# Side-chain changes at an antibody–glutaredoxin interface

The target is glutaredoxin from unclassified Candidatus Omnitrophota: MPALTLYYRDTCPYCQKVLNHLKQANISVTMKNVETAPANREELITIGGKGQIPCLVIDGKALYESDGIVTWFKKNYKK

The starting antibody Fv, with heavy (HC) and light (LC) chains each numbered sequentially: VH: QVQLQQSGAELAKPGASVNLSCKASGYTFTDFTLHWVKQRPGQGLEWIGYIYPEYDKTSYNQQFKDKATLTADKSSSTAYMQLSRLTYEDSSVYYCARLEFTESDSSLGEDVWGTGTTVTVSS VL: DVLMTQIPLSLPVSLGDQASISCRSSQNLPYSKGNYYLEWYLQKPGQSPKLLIYKASTRASGVPDRFSGSGSGTDFTLKISRVEAEDLGVYYCFQNYAADYTFGSGTKLEIK

Predicted complex (target, then binder):
């Protein structure tokens, strides 16, 4: 599996869509909250060019938008 | 249509507690955070905190964490704020609001506010 | 805490004037290039607040194009190109970048 890191915050409903999918599918990834640790947002901006969440970073490349992230997990994640 | 219906005015004495309610309709209550905002007479807006009803997750402004308690009832789509140990400084209008915290290229930039509940603390 | 400073506190205008309201944050609020975690609200007399602008420069649903937001870094501006009577009230900036989230102190737009 590639290196996976999810950047998120709790106030964003689209972040919760991704988190709910991961919970239902029993998927565990590295999680970085951009609100409780502001350095995580600066890191995300450096990686993907914007601090928008949710964002899945896949081997250092940013994937934005919750529907695309959920689709990526459904197609590509192997247990 | 999306609506937040707030409970009626409260008159209370110093030291008492009050419970304010905010009933949501027209959207899926558990999909969004619901925020509470204080406004003293003739003054500005202060963010109190939010609740995310799906998980009963709360966050509080540090100035309010010993004053306000946020809860939600998913079965009635109703959020509650309890204000405790009231003082005269708690006399205000209190709003509940679904604020714009969505982050998407397709976001429409929408907010929904209740009409506010006036709390008056007097002896 | 992110402090939000608004100027002026009161802005008297004549109808049809251009109006300009400033908001300064105590730290950067970056969302993406040209976009920031900065919102503008209008509270008309006797009403609840209502969103005008989000991401610093994007108009909310239904907001007329005479309202425009701009700014970068820590300095943000709301402009009204031609003030109408329904624009009167108190304008607040709001940062939703970091909790505790904060409103500015407000700017009252009123008829001179």
């Amino acid at each position: 599996m590639p290196a996976l890191t999810l950047y998120y915050r709790d106030t964003c409903p689209y972040c919760q869509k991704v988190l709910n999918h991961l919970k239902q599918a029993n998927i565990s990834v590295t999680m970085k909250n951009v609100e409780t640790a502001p350095a995580n947002r600066e890191e995300l901006i450096t990686i993907g060019g914007k601090g928008q969440i949710p964002c899945l970073v896949i081997d250092g490349k940013a994937l934005y938008e919750s529907d695309g992230i959920v689709t990526w997990f459904k197609k590509n994640y192997k247990k | 249509q999306v609506q937040l219906q707030q409970s009626g005015a409260e008159l209370a004495k110093p030291g008492a507690s009050v419970n304010l309610s905010c009933k949501a309709s027209g959207y899926t209550f558990t999909d969004f955070t619901l925020h509470w905002v204080k406004q003293r007479p003739g003054q500005g807006l202060e963010w109190i905190g939010y609740i995310y009803p799906e998980y009963d997750k709360t966050s509080y402004n540090q100035q309010f964490k010993d004053k306000a308690t946020l809860t939600a009832d998913k079965s009635s789509s109703t959020a509650y704020m309890q204000l405790s140990r009231l003082t005269y400084e708690d006399s205000s209008v209190y709003y509940c609001a679904r604020l714009e915290f969505t982050e998407s290229d397709s976001s429409l930039g929408e907010d929904v506010w209740g009409t506010g509940t006036t709390v008056t603390v007097s002896s | 805490d992110v402090l939000m400073t608004q100027i002026p506190l009161s802005l008297p205008v004549s109808l049809g004037d251009q109006a300009s309201i400033s908001c300064r944050s105590s730290q950067n609020l970056p969302y993406s290039k040209g976009n920031y975690y900065l919102e503008w609200y209008l509270q008309k007399p006797g009403q609840s607040p209502k969103l005008l602008i989000y991401k610093a420069s994007t108009r909310a649903s239904g907001v007329p194009d005479r309202f425009s937001g701009s700014g970068s870094g820590t300095d943000f501006t709301l402009k009204i190109s031609r003030v109408e009577a329904e624009d009167l009230g108190v304008y607040y900036c709001f940062q939703n970048y970091a909790a505790d989230y904060t409103f500015g102190s407000g700017t009252k737009l009123e008829i001179k």

All structures and binding effects here are computed predictions, not measurements.

## The heavy-chain loops

Following HC Y55F and HC E103P, predicted binding is greatly reduced. In the parent, the best design so far, HC E103 forms a salt bridge with target R9, packs against target C12 and I53, and hydrogen-bonds to the I53 backbone. HC Y55 only grazes the target. The variant has no reliable pose, so losing the carboxylate is a plausible cause but cannot be separated from the other change.

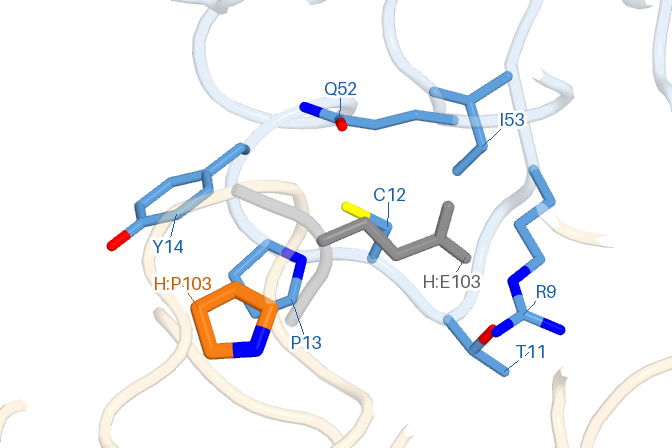
HC E103P overlaid on the parent's pose near target R9, C12 and I53, with the old side chain gray, the new orange and target residues blue. Here and below, any dashes link polar atoms that lie close in one sampled model; the discussion ignores those that don't recur across predictions.

The HC Y52F, HC S104H variant is predicted to bind about as well as the parent. HC F52 finds a nonpolar contact with target P13, while HC H104 stays against target Y14 but loses serine's hydrogen bond to target E65. Gain and loss may cancel, and neither change is kept.

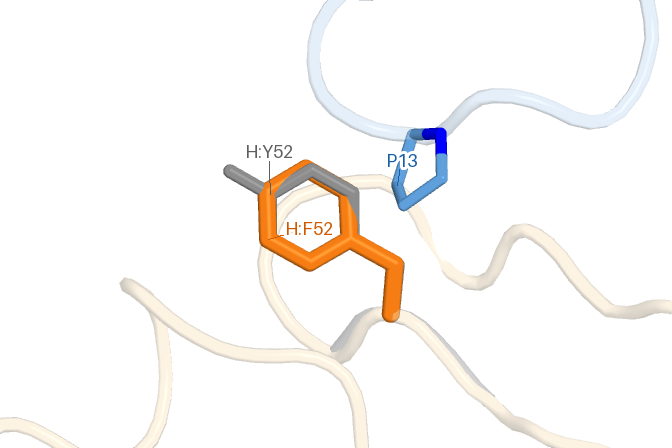
HC Y52F beside target P13, with the parent overlaid on the new pose.

## Light-chain CDR1 and the surrounding loops

For LC Y31H with LC A99T, the predicted verdict is strongly destabilizing for binding. LC Y31 makes a backbone-to-backbone hydrogen bond with target G51, and both packs against and hydrogen-bonds to target Q52. LC A99 merely brushes target E35. Disturbing the tyrosine's contacts could explain the loss, but the variant cannot be placed with confidence.

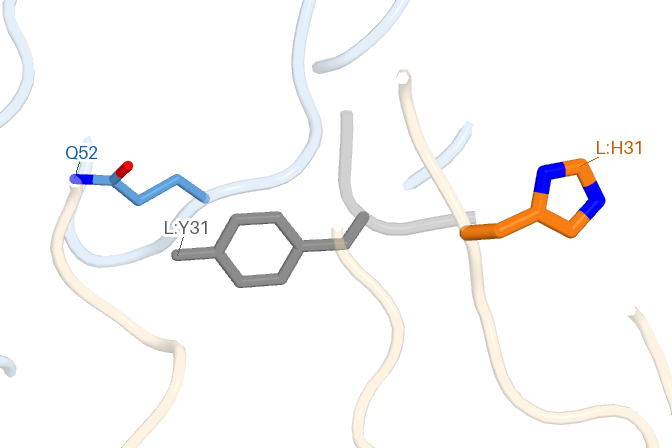
LC Y31H beside target Q52.

Following HC Y52H with LC P30L, Y31L and Y101I, predicted binding is reduced. These changes replace LC P30, which rests on target I45, and the tyrosine against target Q52. HC Y52 and LC Y101 make little contact in the parent. Without a dependable pose the cause stays open, and the starting design remains the parent.

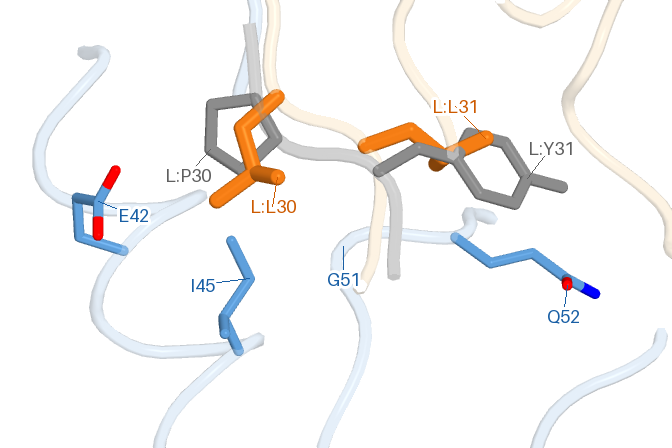
LC Y31L and P30L near target E42, I45, G51 and Q52.

## Around target R9 and T11

The variant combining HC E103D and S106K with LC Y31L and N96D is predicted to bind better, and becomes the parent. The shorter HC D103 keeps the salt bridge to target R9 and the packing on target I53, though it loses its other contacts. LC D96 retains a backbone hydrogen bond to R9 and brings a second negative charge near that arginine, which may help.

LC L31 loses the hydrogen bond to target Q52 but still packs there and preserves the backbone bond to target G51. HC K106 makes no lasting contact. Elsewhere, HC Y52 meets target Y14, and LC Y101 bonds to the backbone of target T11. No single change can take the credit.

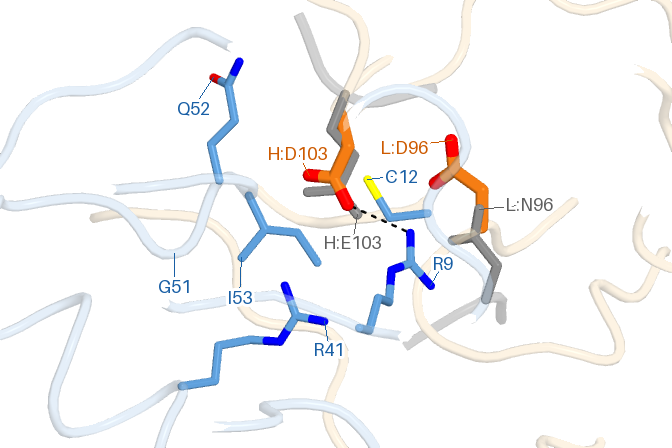
HC E103D and LC N96D near target R9, R41 and I53.

For HC S104T with LC A99L, the computed verdict is destabilizing for binding. HC T104 still lies against target Y14, and LC L99 against target T11, but the backbone hydrogen bond from LC 99 to target E35 disappears. The extra bulk may push that backbone out of position.

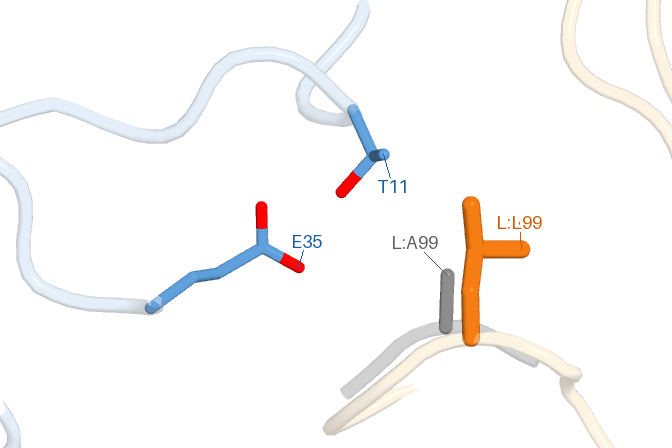
LC A99L near target T11 and E35.

## Heavy-chain CDR2 and light-chain CDR3

Following HC Y55T alone, predicted binding falls sharply. The parent's tyrosine lies across target Q16, K17 and N20, whereas threonine scarcely reaches N20. Neighboring contacts also rearrange: HC Y52 leaves target P13 and Y14, and HC Y50 loses its bond to the backbone of target T11. A long aromatic side chain appears to cover this helical surface in a way a short, branched one cannot.

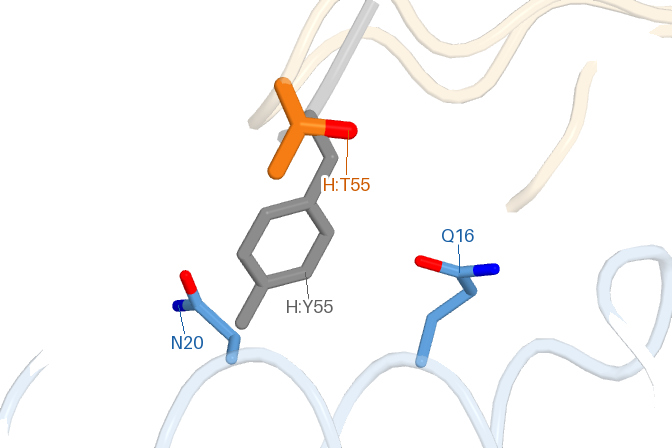
HC Y55T near target Q16 and N20, with the parent overlaid on the new pose.

The LC Y97M, LC Y101A variant is expected to bind worse. LC Y97 packs against target R41 and bonds through its backbone to target R9, while methionine only skims both. Alanine loses the bond from LC Y101 to the backbone of target T11. HC D103 gains a salt bridge with R41, apparently too little compensation. Either tyrosine, or both, may matter.

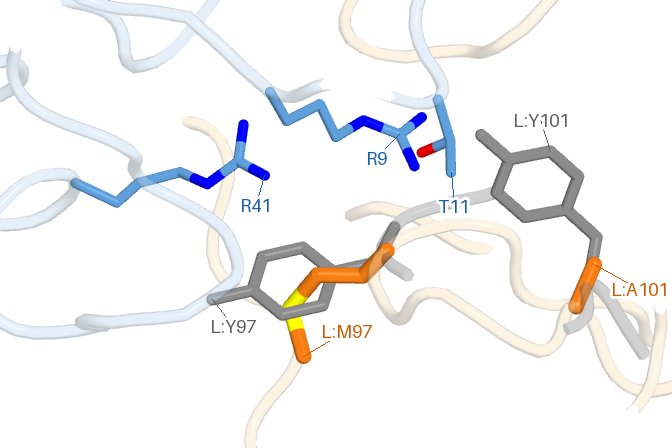
LC Y97M and Y101A near target R9, T11 and R41.

For HC S59Y, the predicted verdict is neutral. Tyrosine packs against target T11, which serine hardly reaches, but this added contact brings no evident benefit and the change is dropped.

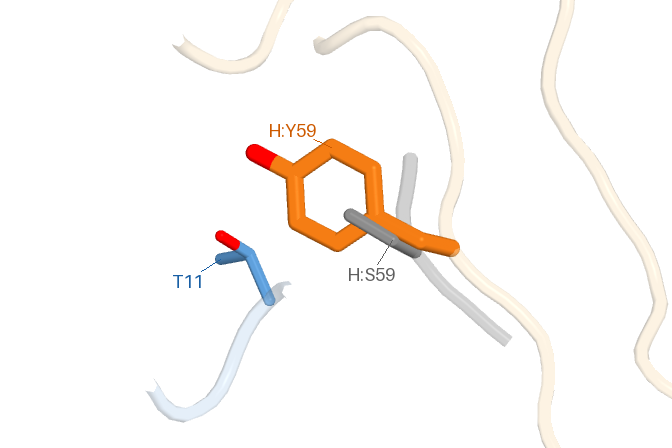
HC S59Y beside target T11.

Following HC Y50V, predicted binding is essentially unaltered. Valine packs against target T11, giving up tyrosine's bond to that residue's backbone and its contact with target P13. Meanwhile HC D103 gains a salt bridge to target R41, and HC D105 loses one to target K17. These exchanges may balance, and the parent keeps its tyrosine.

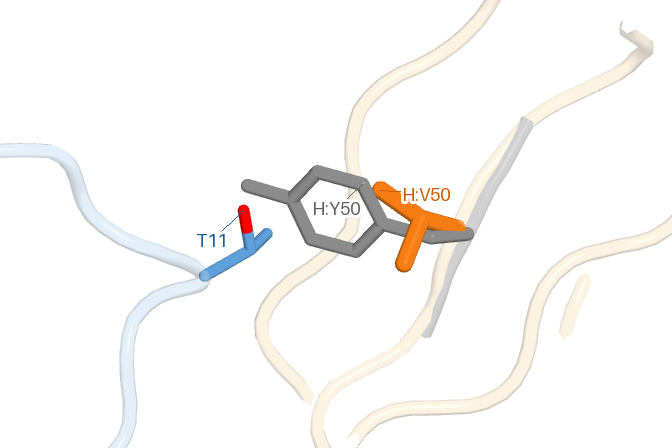
HC Y50V beside target T11, with the parent overlaid on the new pose.

## Around target P38 and R41

The LC Y37L, LC A98V variant is predicted to bind better, and both changes carry forward. Leucine gives up tyrosine's hydrogen bonds to target R41 and the backbone of target G51, leaving a glancing contact with R41. Valine adds nonpolar packing against target P38. The pose also shifts, bringing HC F32 onto target P13 and HC T33 and Y50 onto target T11. The benefit may come from this overall fit, which would explain why losing hydrogen bonds is tolerated.

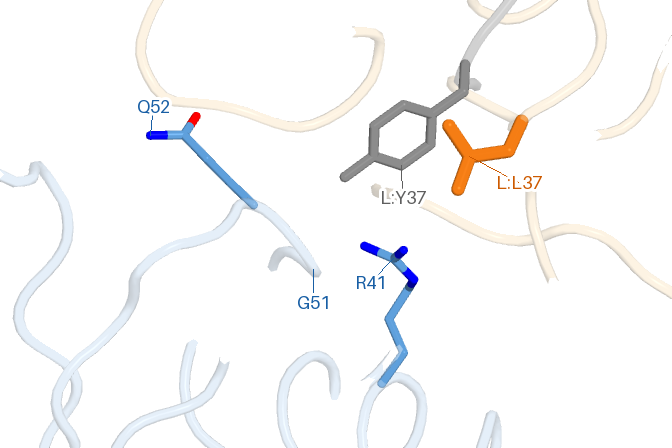
LC Y37L near target R41, G51 and Q52.

## Heavy-chain CDR3 and light-chain CDR1

For HC S104G, the modelled verdict is stabilizing for binding, and this design becomes the parent. Serine packs against target Y14. Glycine only brushes it, and HC F101 gains packing there. Removing the side chain may give the loop room or flexibility to settle, consistent with the lack of improvement in the paired designs containing histidine or threonine here.

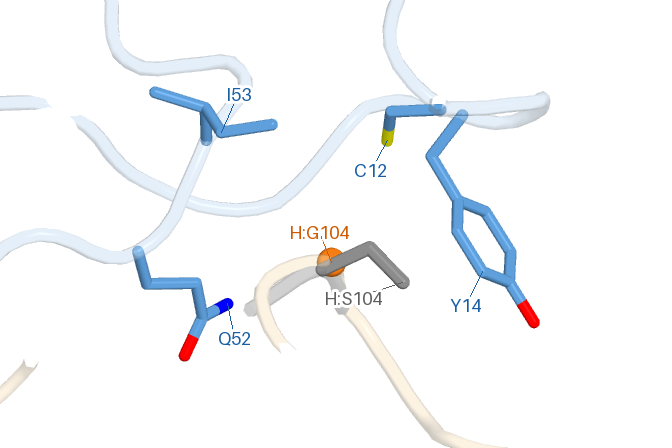
HC S104G near target C12, Y14, Q52 and I53.

Following HC D105R and LC P30K, predicted binding is reduced. Arginine turns a like-charge encounter with target E65 into a salt bridge, but sacrifices aspartate's hydrogen bonds to the side chain and backbone of target S66. LC K30 loses proline's packing on target I45. HC K106 also leaves target Y14, and LC Y97 loses a bond to target E42. The lost contacts may outweigh the better charge pairing.

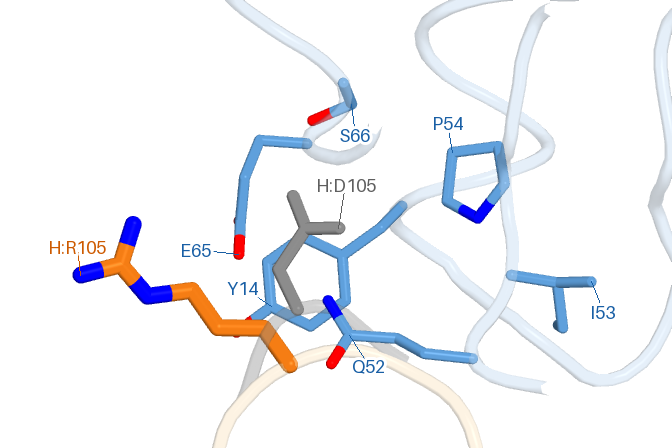
HC D105R near target Y14, E65 and S66.

The LC L31W variant is predicted to bind worse. Tryptophan keeps the backbone bond and packing with target G51 and adds contact with target Q52, yet HC F101 loses its packing on target Y14. The local contacts do not explain the decline; the larger ring may disturb the fit elsewhere.

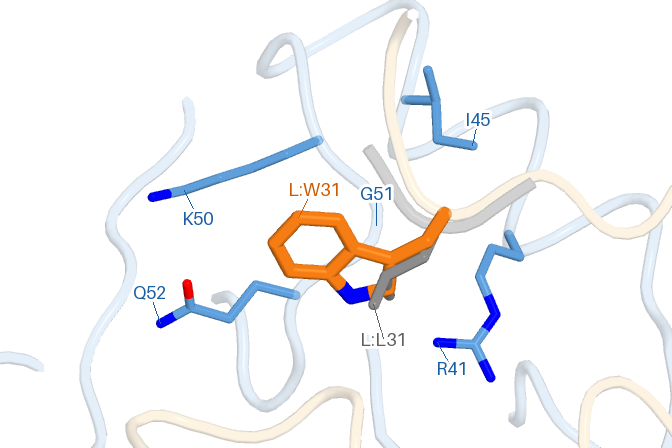
LC L31W near target R41, G51 and Q52.

For HC F101P with LC P30R, the predicted verdict is stabilizing for binding, and both changes are kept. HC F101 contacts target P13 and Y14, whereas proline fits against target T11, C12 and P13 and may stiffen the loop. LC R30 only grazes target E42 and I45, giving up the I45 packing. Elsewhere, LC L31 moves its packing from target G51 to R41, and LC A99 settles against target E35. The contacts suggest the new proline as the contributor, but no design isolates it.

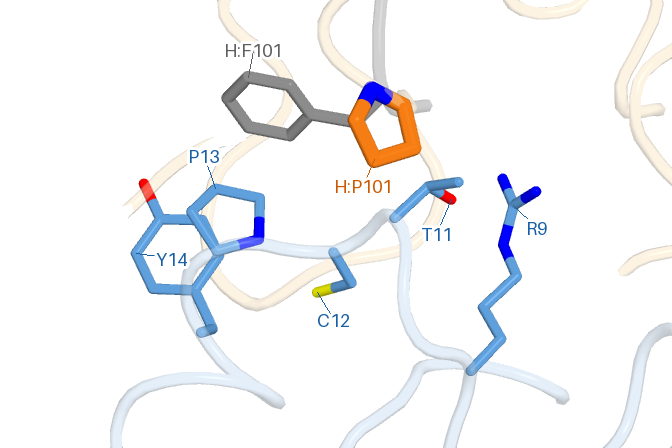
HC F101P near target T11, C12, P13 and Y14.

## The whole interface

The best design carries HC F101P, E103D, S104G and S106K with LC P30R, Y31L, Y37L, N96D and A98V. It is predicted to bind far better than the start, and its interface is modelled with confidence.

Its sequence is: VH: QVQLQQSGAELAKPGASVNLSCKASGYTFTDFTLHWVKQRPGQGLEWIGYIYPEYDKTSYNQQFKDKATLTADKSSSTAYMQLSRLTYEDSSVYYCARLEPTDGDKSLGEDVWGTGTTVTVSS VL: DVLMTQIPLSLPVSLGDQASISCRSSQNLRLSKGNYLLEWYLQKPGQSPKLLIYKASTRASGVPDRFSGSGSGTDFTLKISRVEAEDLGVYYCFQDYVADYTFGSGTKLEIK

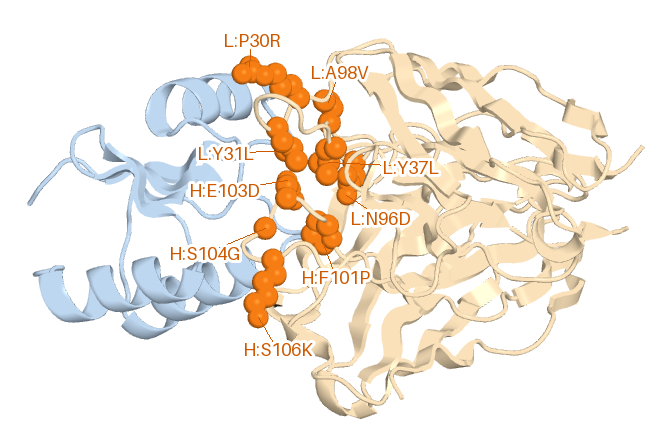
The final complex, with the target pale blue, the binder pale orange and side chains that differ from the start as orange spheres.

The predictions favor acidic side chains facing the target's arginines: HC D103 bridges R9 and R41, and LC D96 also pairs with R9. They favor keeping HC D105, which bonds to target S66, and tyrosine at HC 55 near target N20. The tyrosines at LC 97 and 101, tested only together for that parent, also appear worth keeping against target R41, R9 and E35. Backbone hydrogen bonds link HC 103, LC 31 and LC 99 to target I53, G51 and E35, respectively.

For shape, the predictions favor glycine at HC 104 and leucine over tryptophan at LC 31. Proline at HC 101, leucine at LC 37 and valine at LC 98 are supported only in combinations. Avoid shortening HC 55 to threonine and, less certainly, placing proline at HC 103, arginine at HC 105 or larger side chains at LC 99.